# Nanobody design against PurS

The target is phosphoribosylformylglycinamidine synthase subunit PurS from Chloroflexota.

Target sequence: MELNMQIKANIYISLKPSVSDPQGLTISQSLQQLGFNGINSVRAGKYIEVTIESPSMKYAEDEINQMCEKLLANPIIEHYKFDLIASD

Starting nanobody, numbered sequentially along the chain: EVQLVESGGGLVQPGGSLRLSCAASGFPFDSHWMSWVRQAPGKGLEWVSYISGYGSHINYADSVKGRFTISRDNSKNTLYLQMNSLRAEDTASYYCARENVPLWAFDVWGQGTLVTVSS

Predicted structure:
């Protein structure tokens, strides 16, 4: 009986477009001071890797989505997407 | 070859409904996030909605929220868009697109299906 498979989630979290990004603004100003003059904008985000055991890709997707909704992302100011990769 | 083929477009009166379909082939459909994107005549592209591989995560543009419903049937390799309470401003070519999640971009597009909302 196969119990579970190992699944890696690559999670990409960023601020919603309408949300101010002070970190991105600071980075943009610093890059301009370093001589990178063609910058229109800088937005900073989070990349999170979560490895789980799950009976299927479908259950893993649901579980990762719940982690994002409950903890990993702030649903008021951020949006997220993720990839799932199963161990062979 | 990788293909996306949209269907279900047509002429409909304001307040009416249409259901668009997108038949996918040539790739593992259930492992890809999918989007609907539209282009009104003479305008730029407007993202409409996306759905994760198994439907656990769904989002809509504010302009269609509450009126449109994205869904998928992975056993039929088909993406759907149920459009209710249609308005003149929904007139557009509607495209099915496969997402490249790490790039926040679309890597495969269908040819589109035209929806016209007019009296």
């Amino acid at each position: 009986m196969e119990l579970n498979m190992q699944i890696k989630a690559n999670i990409y979290i960023s601020l919603k477009p309408s949300v101010s990004d002070p970190q991105g603004l600071t980075i943009s100003q610093s890059l301009q001071q370093l001589g990178f003059n063609g910058i229109n904008s800088v937005r900073a985000g989070k990349y999170i890797e979560v490895t789980i055991e799950s009976p299927s890709m479908k259950y893993a997707e649901d579980e990762i989505n719940q982690m994002c909704e409950k903890l990993l992302a702030n649903p008021i100011i951020e949006h997220y997407k993720f990839d799932l990769i199963a161990s062979d | 070859e990788v293909q996306l083929v949209e269907s279900g477009g047509g002429l409909v009166q304001p307040g009416g409904s249409l259901r668009l379909s997108c038949a996918a082939s040539g790739f593992p459909f259930d492992s890809h996030w999918m989007s609907w994107v539209r282009q009104a005549p003479g305008k730029g592209l407007e993202w409409v909605s996306y759905i994760s591989g198994y439907g656990s995560h769904i989002n809509y543009a504010d302009s269609v929220k509450g009126r449109f419903t994205i869904s998928r049937d992975n056993s039929k390799n088909t993406l759907y868009l149920q459009m209710n309470s249609l308005r003149a401003e929904d007139t557009a070519s509607y495209y099915c697109a496969r997402e490249n999640v790490p790039l926040w971009a679309f890597d495969v597009w269908g040819q589109g299906t035209l929806v016209t909302v007019s009296s």

None of these binders has been made or tested, and all structures and binding effects are predictions.

## 1. Candidate Y54K

The binder's Tyr54, in CDR2, lies against the target's helical residues Met57, Lys58 and Glu61, and its backbone hydrogen-bonds to Glu61. Placed in the starting design, Y54K is predicted to shift binding very unfavorably. No reliable pose emerges, perhaps because the new positive charge would sit beside the target's Lys58. The starting design remains the current lead.

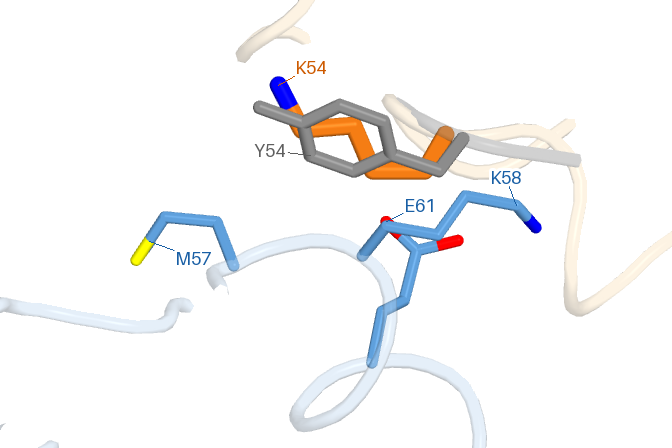
Y54K beside target Met57, Lys58 and Glu61, with the old side chain in gray, the new one in orange and target residues in blue. Each close-up shows one of several predicted models, with close polar atoms joined by dashes; some don't hold up in repeat predictions, and the text doesn't count them.

## 2. Candidate P102R

In CDR3, the binder's Pro102 rests on the target's strand residues Tyr12 and Asp83. For this binder, P102R is predicted to help binding, and it becomes the current lead. Arginine keeps the Tyr12 contact but loses Asp83, so no salt bridge explains the gain. Its long side chain may suit the aromatic ring, or removing proline may relax the loop.

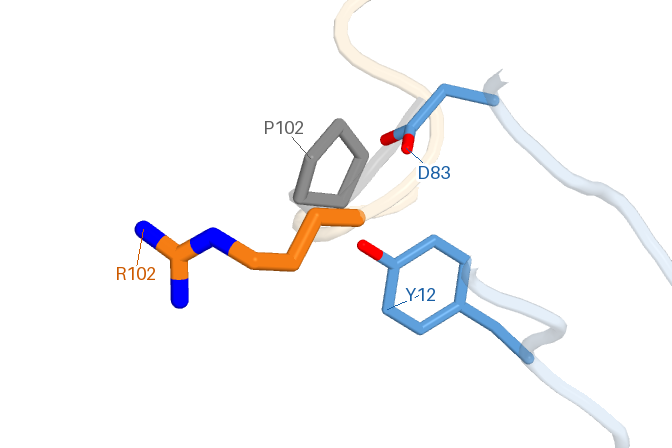
P102R with target Tyr12 and Asp83.

## 3. Candidate Y50T+G55D+R102K

The binder's Tyr50 (CDR2) packs against target Lys81, the Gly55 backbone bonds to target Glu61, and Arg102 meets target Tyr12. The variant's predicted affinity seems about the same as the current lead's, so the edits are not kept. Thr50 and Asp55 only graze their partners, while Lys102 stays on Tyr12. The binder's Trp104 also reaches target Ile13 and Ser14, possibly offsetting those losses.

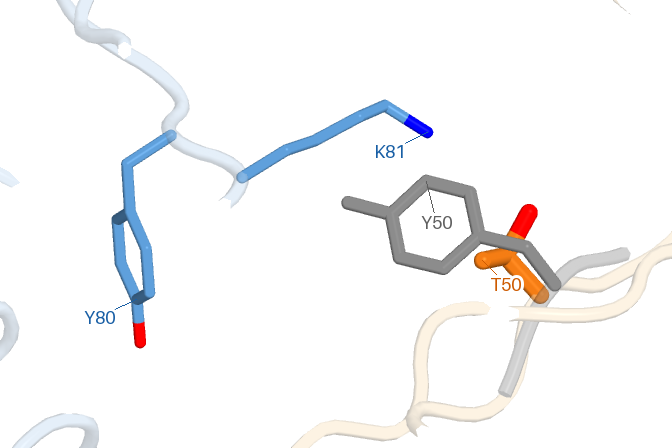
Y50T with target Tyr80 and Lys81.

## 4. Candidate S52K

The binder's Ser52, in CDR2, hydrogen-bonds to target Glu61. In the current lead, S52K shifts predicted binding sharply for the worse and is dropped. The complex cannot be modelled with confidence. Although lysine complements glutamate in charge, it is probably too long for a place where a short hydroxyl already reaches.

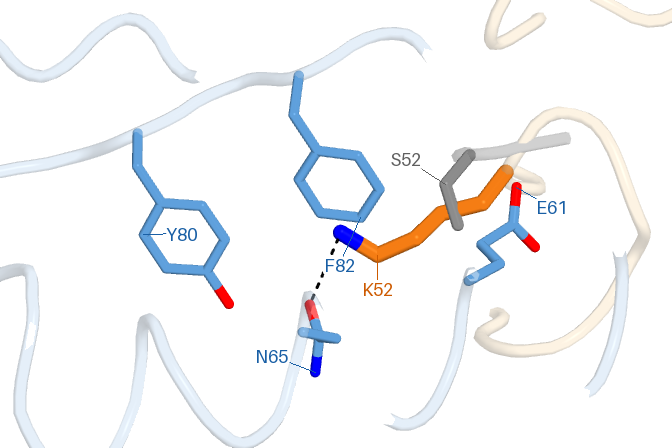
S52K with target Glu61, Asn65, Tyr80 and Phe82.

## 5. Candidate S52Y

This edit swaps the same binder serine, a partner of target Glu61, for an aromatic residue. S52Y is expected to hinder binding severely, and the current lead stands. Again there is no dependable pose. Tyrosine retains a hydroxyl but carries it much farther out, which suggests that size matters here.

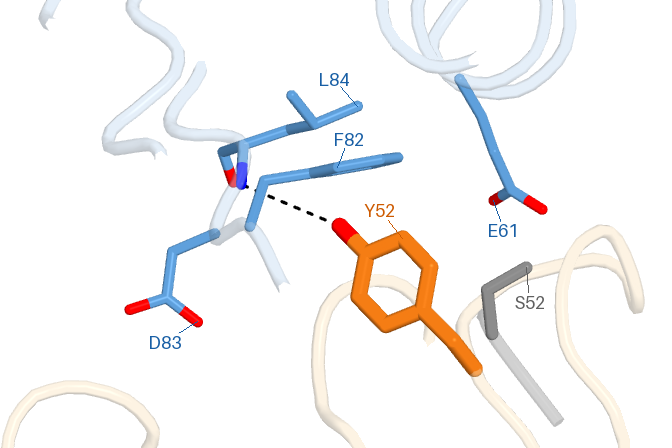
S52Y with target Glu61, Phe82, Asp83 and Leu84.

## 6. Candidate E99R

The binder's Glu99, in CDR3, forms a salt bridge with target Lys81. The E99R variant's computed affinity appears far lower than the current lead's, and it is set aside. No convincing complex forms in the model, likely because charge reversal turns an attraction into a repulsion.

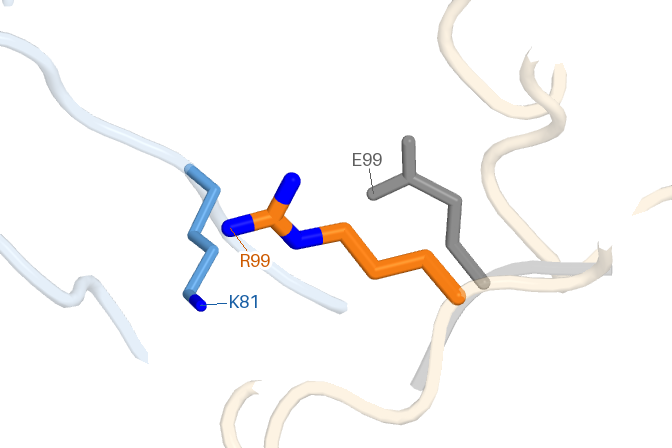
E99R with target Lys81.

## 7. Candidate S52R+G53D+Y54F

The binder's Ser52, Gly53 and Tyr54 all hydrogen-bond to target Glu61, the latter two through their backbones, and Tyr54 also covers target Met57 and Lys58. Together, the edits move predicted binding in a strongly unfavorable direction and are not kept. The pose is uncertain and the effects cannot be separated, though a bulky Arg52 fits the earlier losses at that position.

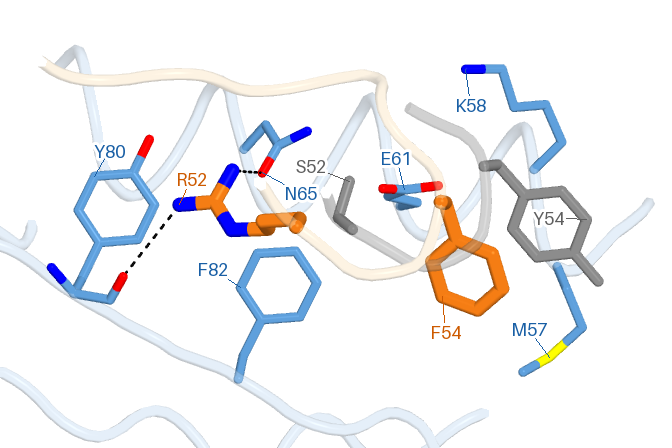
Y54F and S52R with target Met57, Lys58, Glu61, Asn65, Tyr80 and Phe82.

## 8. Candidate W33Y

In CDR1, the binder's Trp33 lies on target Lys81 and Phe82 and hydrogen-bonds to the Phe82 backbone. W33Y helps predicted binding and joins P102R in the current lead. Tyr33 touches only Lys81, but the binder's Ser56 now contacts target Asp62 and bonds to its backbone, and Glu99 packs against Lys81. The smaller ring may let the neighboring loops settle closer.

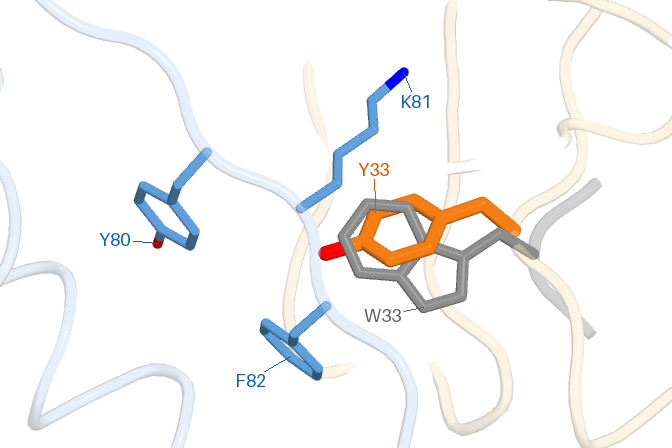
W33Y with target Tyr80, Lys81 and Phe82.

## 9. Candidate S52Y+G53N+V101N

The binder's Ser52 and Gly53 bond to target Glu61, while Val101 in CDR3 sits against target Tyr12, Lys81 and Asp83. Affinity is predicted to be much lower than the current lead's, so nothing carries forward.

Tyr52 contacts target Glu61, Asn65 and Phe82, trading the Glu61 hydrogen bond for one to Asn65. Asn53 keeps its backbone bond, and Asn101 bonds to Asp83 and the Phe82 backbone. However, the binder's Tyr50 leaves Lys81, and Ser56 loses bonds to target Asp62 and Asn65. A large residue at 52 may be displacing CDR2.

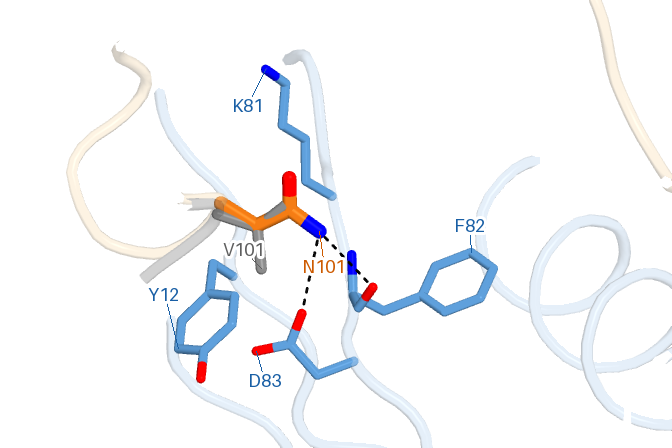
V101N with target Tyr12, Lys81, Phe82 and Asp83.

## 10. Candidate Y33H+Y54D+R102P

The binder's Tyr33 touches target Lys81, Tyr54 covers target Met57, Lys58 and Glu61, and Arg102 meets target Tyr12. These edits shift modelled binding very unfavorably and are discarded. No trustworthy pose results. Both favorable earlier edits are lost, and Asp54 may also repel Glu61.

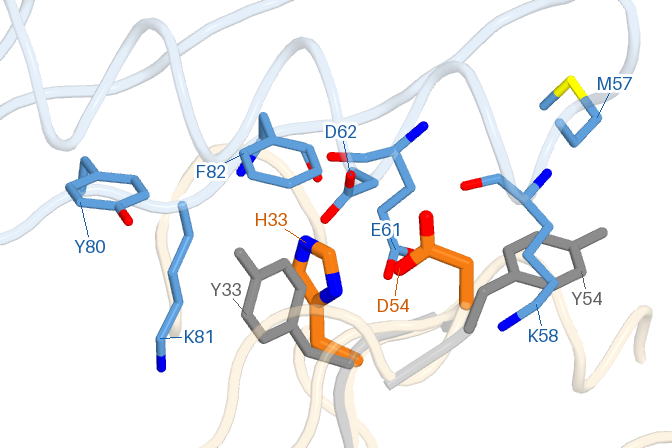
Y54D and Y33H, overlaid on the current lead's pose, with target Met57, Lys58, Glu61, Asp62, Tyr80, Lys81 and Phe82.

## 11. Candidate E99S

The binder's Glu99 now both packs against target Lys81 and pairs with its charge. For this binder, E99S is predicted to hinder binding greatly and is dropped. The model finds no reliable arrangement. Since serine brings no repulsion, losing the glutamate's charge and reach appears costly in itself.

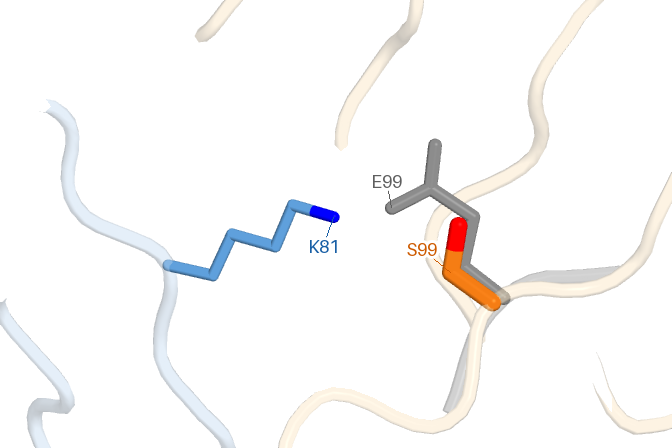
E99S with target Lys81.

## 12. Candidate H57D

The binder's His57, in CDR2, spans the target's helix and strand by touching Asn65 and Tyr80. The H57D variant's predicted affinity seems lower, so the current lead stays. Asp57 reaches only Tyr80, and the binder's Ser56 stops packing against target Asp62. A short, negative side chain may bridge poorly beside this acidic helix.

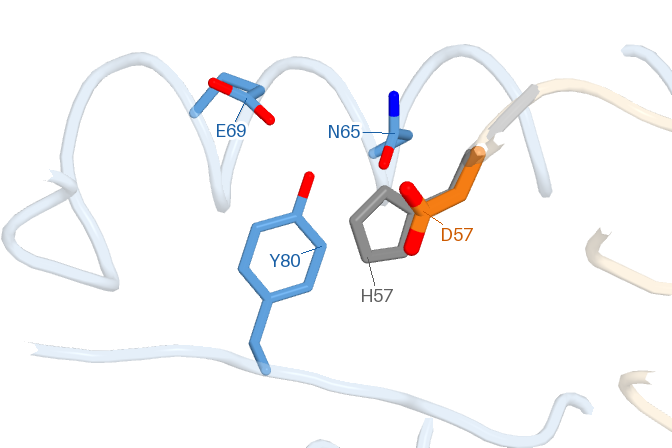
H57D with target Asn65, Glu69 and Tyr80.

## 13. Candidate Y54Q

The binder's Tyr54 still covers target Met57, Lys58 and Glu61. In the current lead, Y54Q leaves predicted binding about where it was and is not adopted. Gln54 keeps those contacts and adds a backbone bond to Lys58. The binder's Tyr33 also reaches target Phe82, and Ser56 gains a bond to target Asp62. A ring thus seems optional at 54, provided the replacement is fairly long and uncharged.

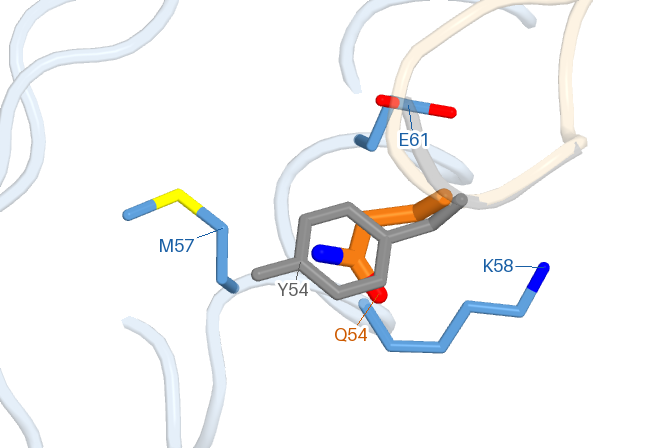
Y54Q with target Met57, Lys58 and Glu61.

## 14. Candidate Y50D+H57Q+E99V

The binder's Tyr50 and Glu99 both engage target Lys81, and His57 touches target Asn65 and Tyr80. The combination is expected to hinder binding and is not kept.

Val99 only packs against Lys81, and Asp50 takes over the salt bridge. Gln57 loses Asn65 but stays on Tyr80 and bonds to its backbone, while the binder's Tyr33 bonds to the backbone of target Phe82. The relocated acid may explain why this loss is milder than with E99S, although no variant isolates it.

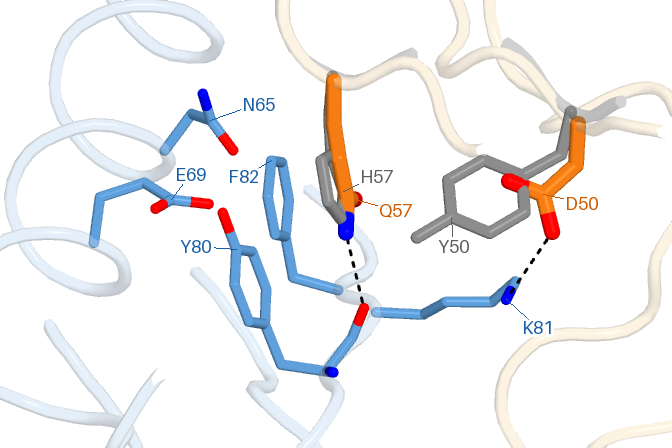
H57Q and Y50D with target Asn65, Glu69, Tyr80, Lys81 and Phe82.

## 15. Candidate S56Y+V101A+W104F

The binder's Ser56 (CDR2) bonds to target Glu61, Asp62 and Asn65. In CDR3, Val101 touches target Tyr12, Lys81 and Asp83, and Trp104 lies on target Tyr12, His79, Tyr80 and Lys81. The variant's predicted affinity appears higher, and all three edits enter the current lead.

Tyr56 gives up serine's side-chain bonds but keeps the backbone bonds to Glu61 and Asn65, and packs along target Lys58, Glu61 and Asp62. Ala101 loses Asp83, Phe104 adds target Ser14, and the binder's Glu99 retains only its salt bridge. Broader helix coverage and a slimmer CDR3 may improve the fit, but no single edit can be credited.

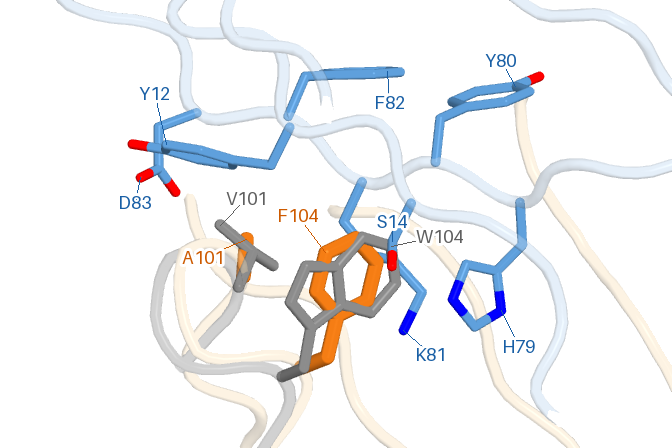
W104F and V101A with target Tyr12, Ser14, His79, Tyr80, Lys81, Phe82 and Asp83.

## 16. Candidate Y33M+Y50P+A101T

The binder's Tyr33, Tyr50 and Ala101 all contact target Lys81, and Ala101 also touches target Tyr12. The edits shift predicted binding heavily for the worse and are dropped. No credible pose remains. Removing both rings around the lysine could be responsible, as could proline distorting the binder's strand.

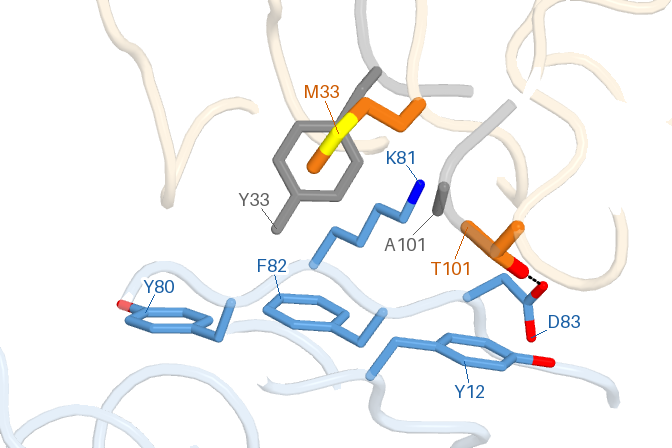
A101T and Y33M with target Tyr12, Tyr80, Lys81, Phe82 and Asp83.

## 17. Candidate G53V

The binder's Gly53 hydrogen-bonds to target Glu61 through its backbone. G53V is predicted to be roughly binding-neutral, and the current lead is unchanged. Val53 makes the same bond and nothing new, suggesting that the backbone does the work here.

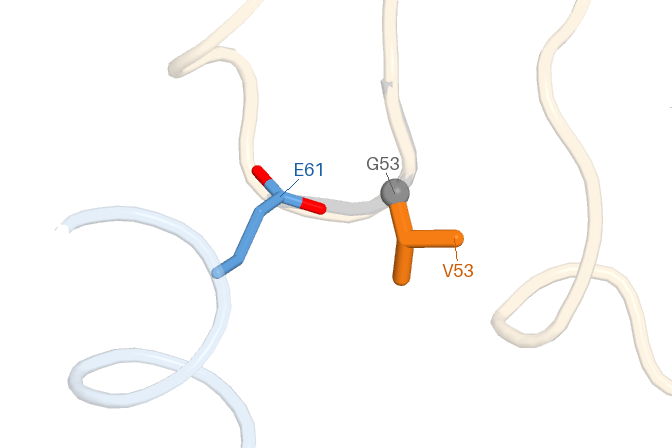
G53V with target Glu61.

## 18. Candidate Y54Q+Y56N+A101D

The binder's Tyr54 and Tyr56 together cover target Met57, Lys58, Glu61 and Asp62, while Ala101 meets target Tyr12 and Lys81. Computed affinity seems far below the current lead's, and the edits are not kept. The model gives no dependable pose. Y54Q was tolerated in an earlier lead, so suspicion falls on Asn56, on Asp101 near target Asp83, or on losing both tyrosines at once.

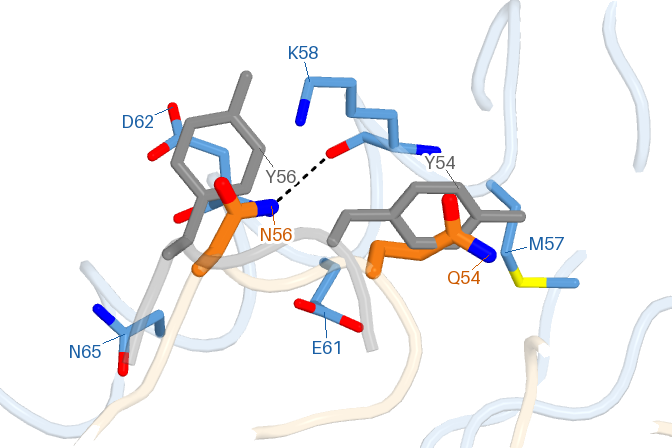
Y56N and Y54Q with target Met57, Lys58, Glu61, Asp62 and Asn65.

## What the predictions favor

The best design is candidate 15, which carries W33Y+S56Y+V101A+P102R+W104F. It has a confidently modelled interface and is predicted to bind far better than the start.

Final sequence: EVQLVESGGGLVQPGGSLRLSCAASGFPFDSHYMSWVRQAPGKGLEWVSYISGYGYHINYADSVKGRFTISRDNSKNTLYLQMNSLRAEDTASYYCARENARLFAFDVWGQGTLVTVSS

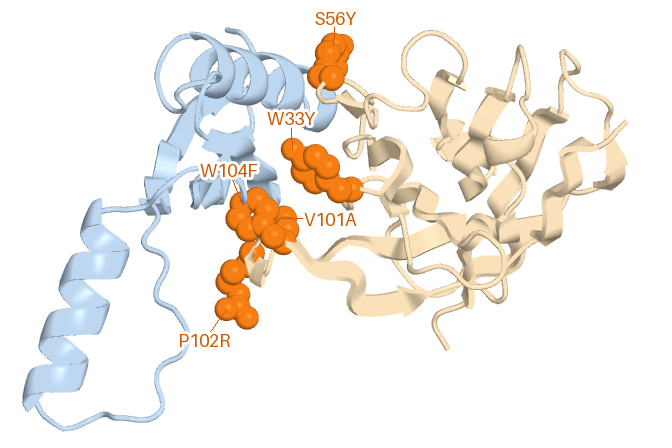
The final complex, with the target in pale blue, the binder in pale orange and side chains that differ from the start as orange spheres.

On the target's helix, the predictions favor a CDR2 that surrounds Glu61 with hydrogen bonds, mostly from the backbone of binder positions 53 to 56. They favor a small serine at 52, uncharged tyrosine or glutamine at 54, and histidine at 57 to span target Asn65 and Tyr80. Position 53 tolerates valine.

On the target's strands, they favor an acid paired with Lys81, best supplied by the binder's Glu99 with tyrosines at 33 and 50 alongside. At binder position 102, against target Tyr12, arginine is preferred to proline. Tyr56, Ala101 and Phe104 are supported only as a set.

The changes to avoid are bulk at 52, lysine and possibly any charge at 54, aspartate at 57, and loss or reversal of the charge at 99.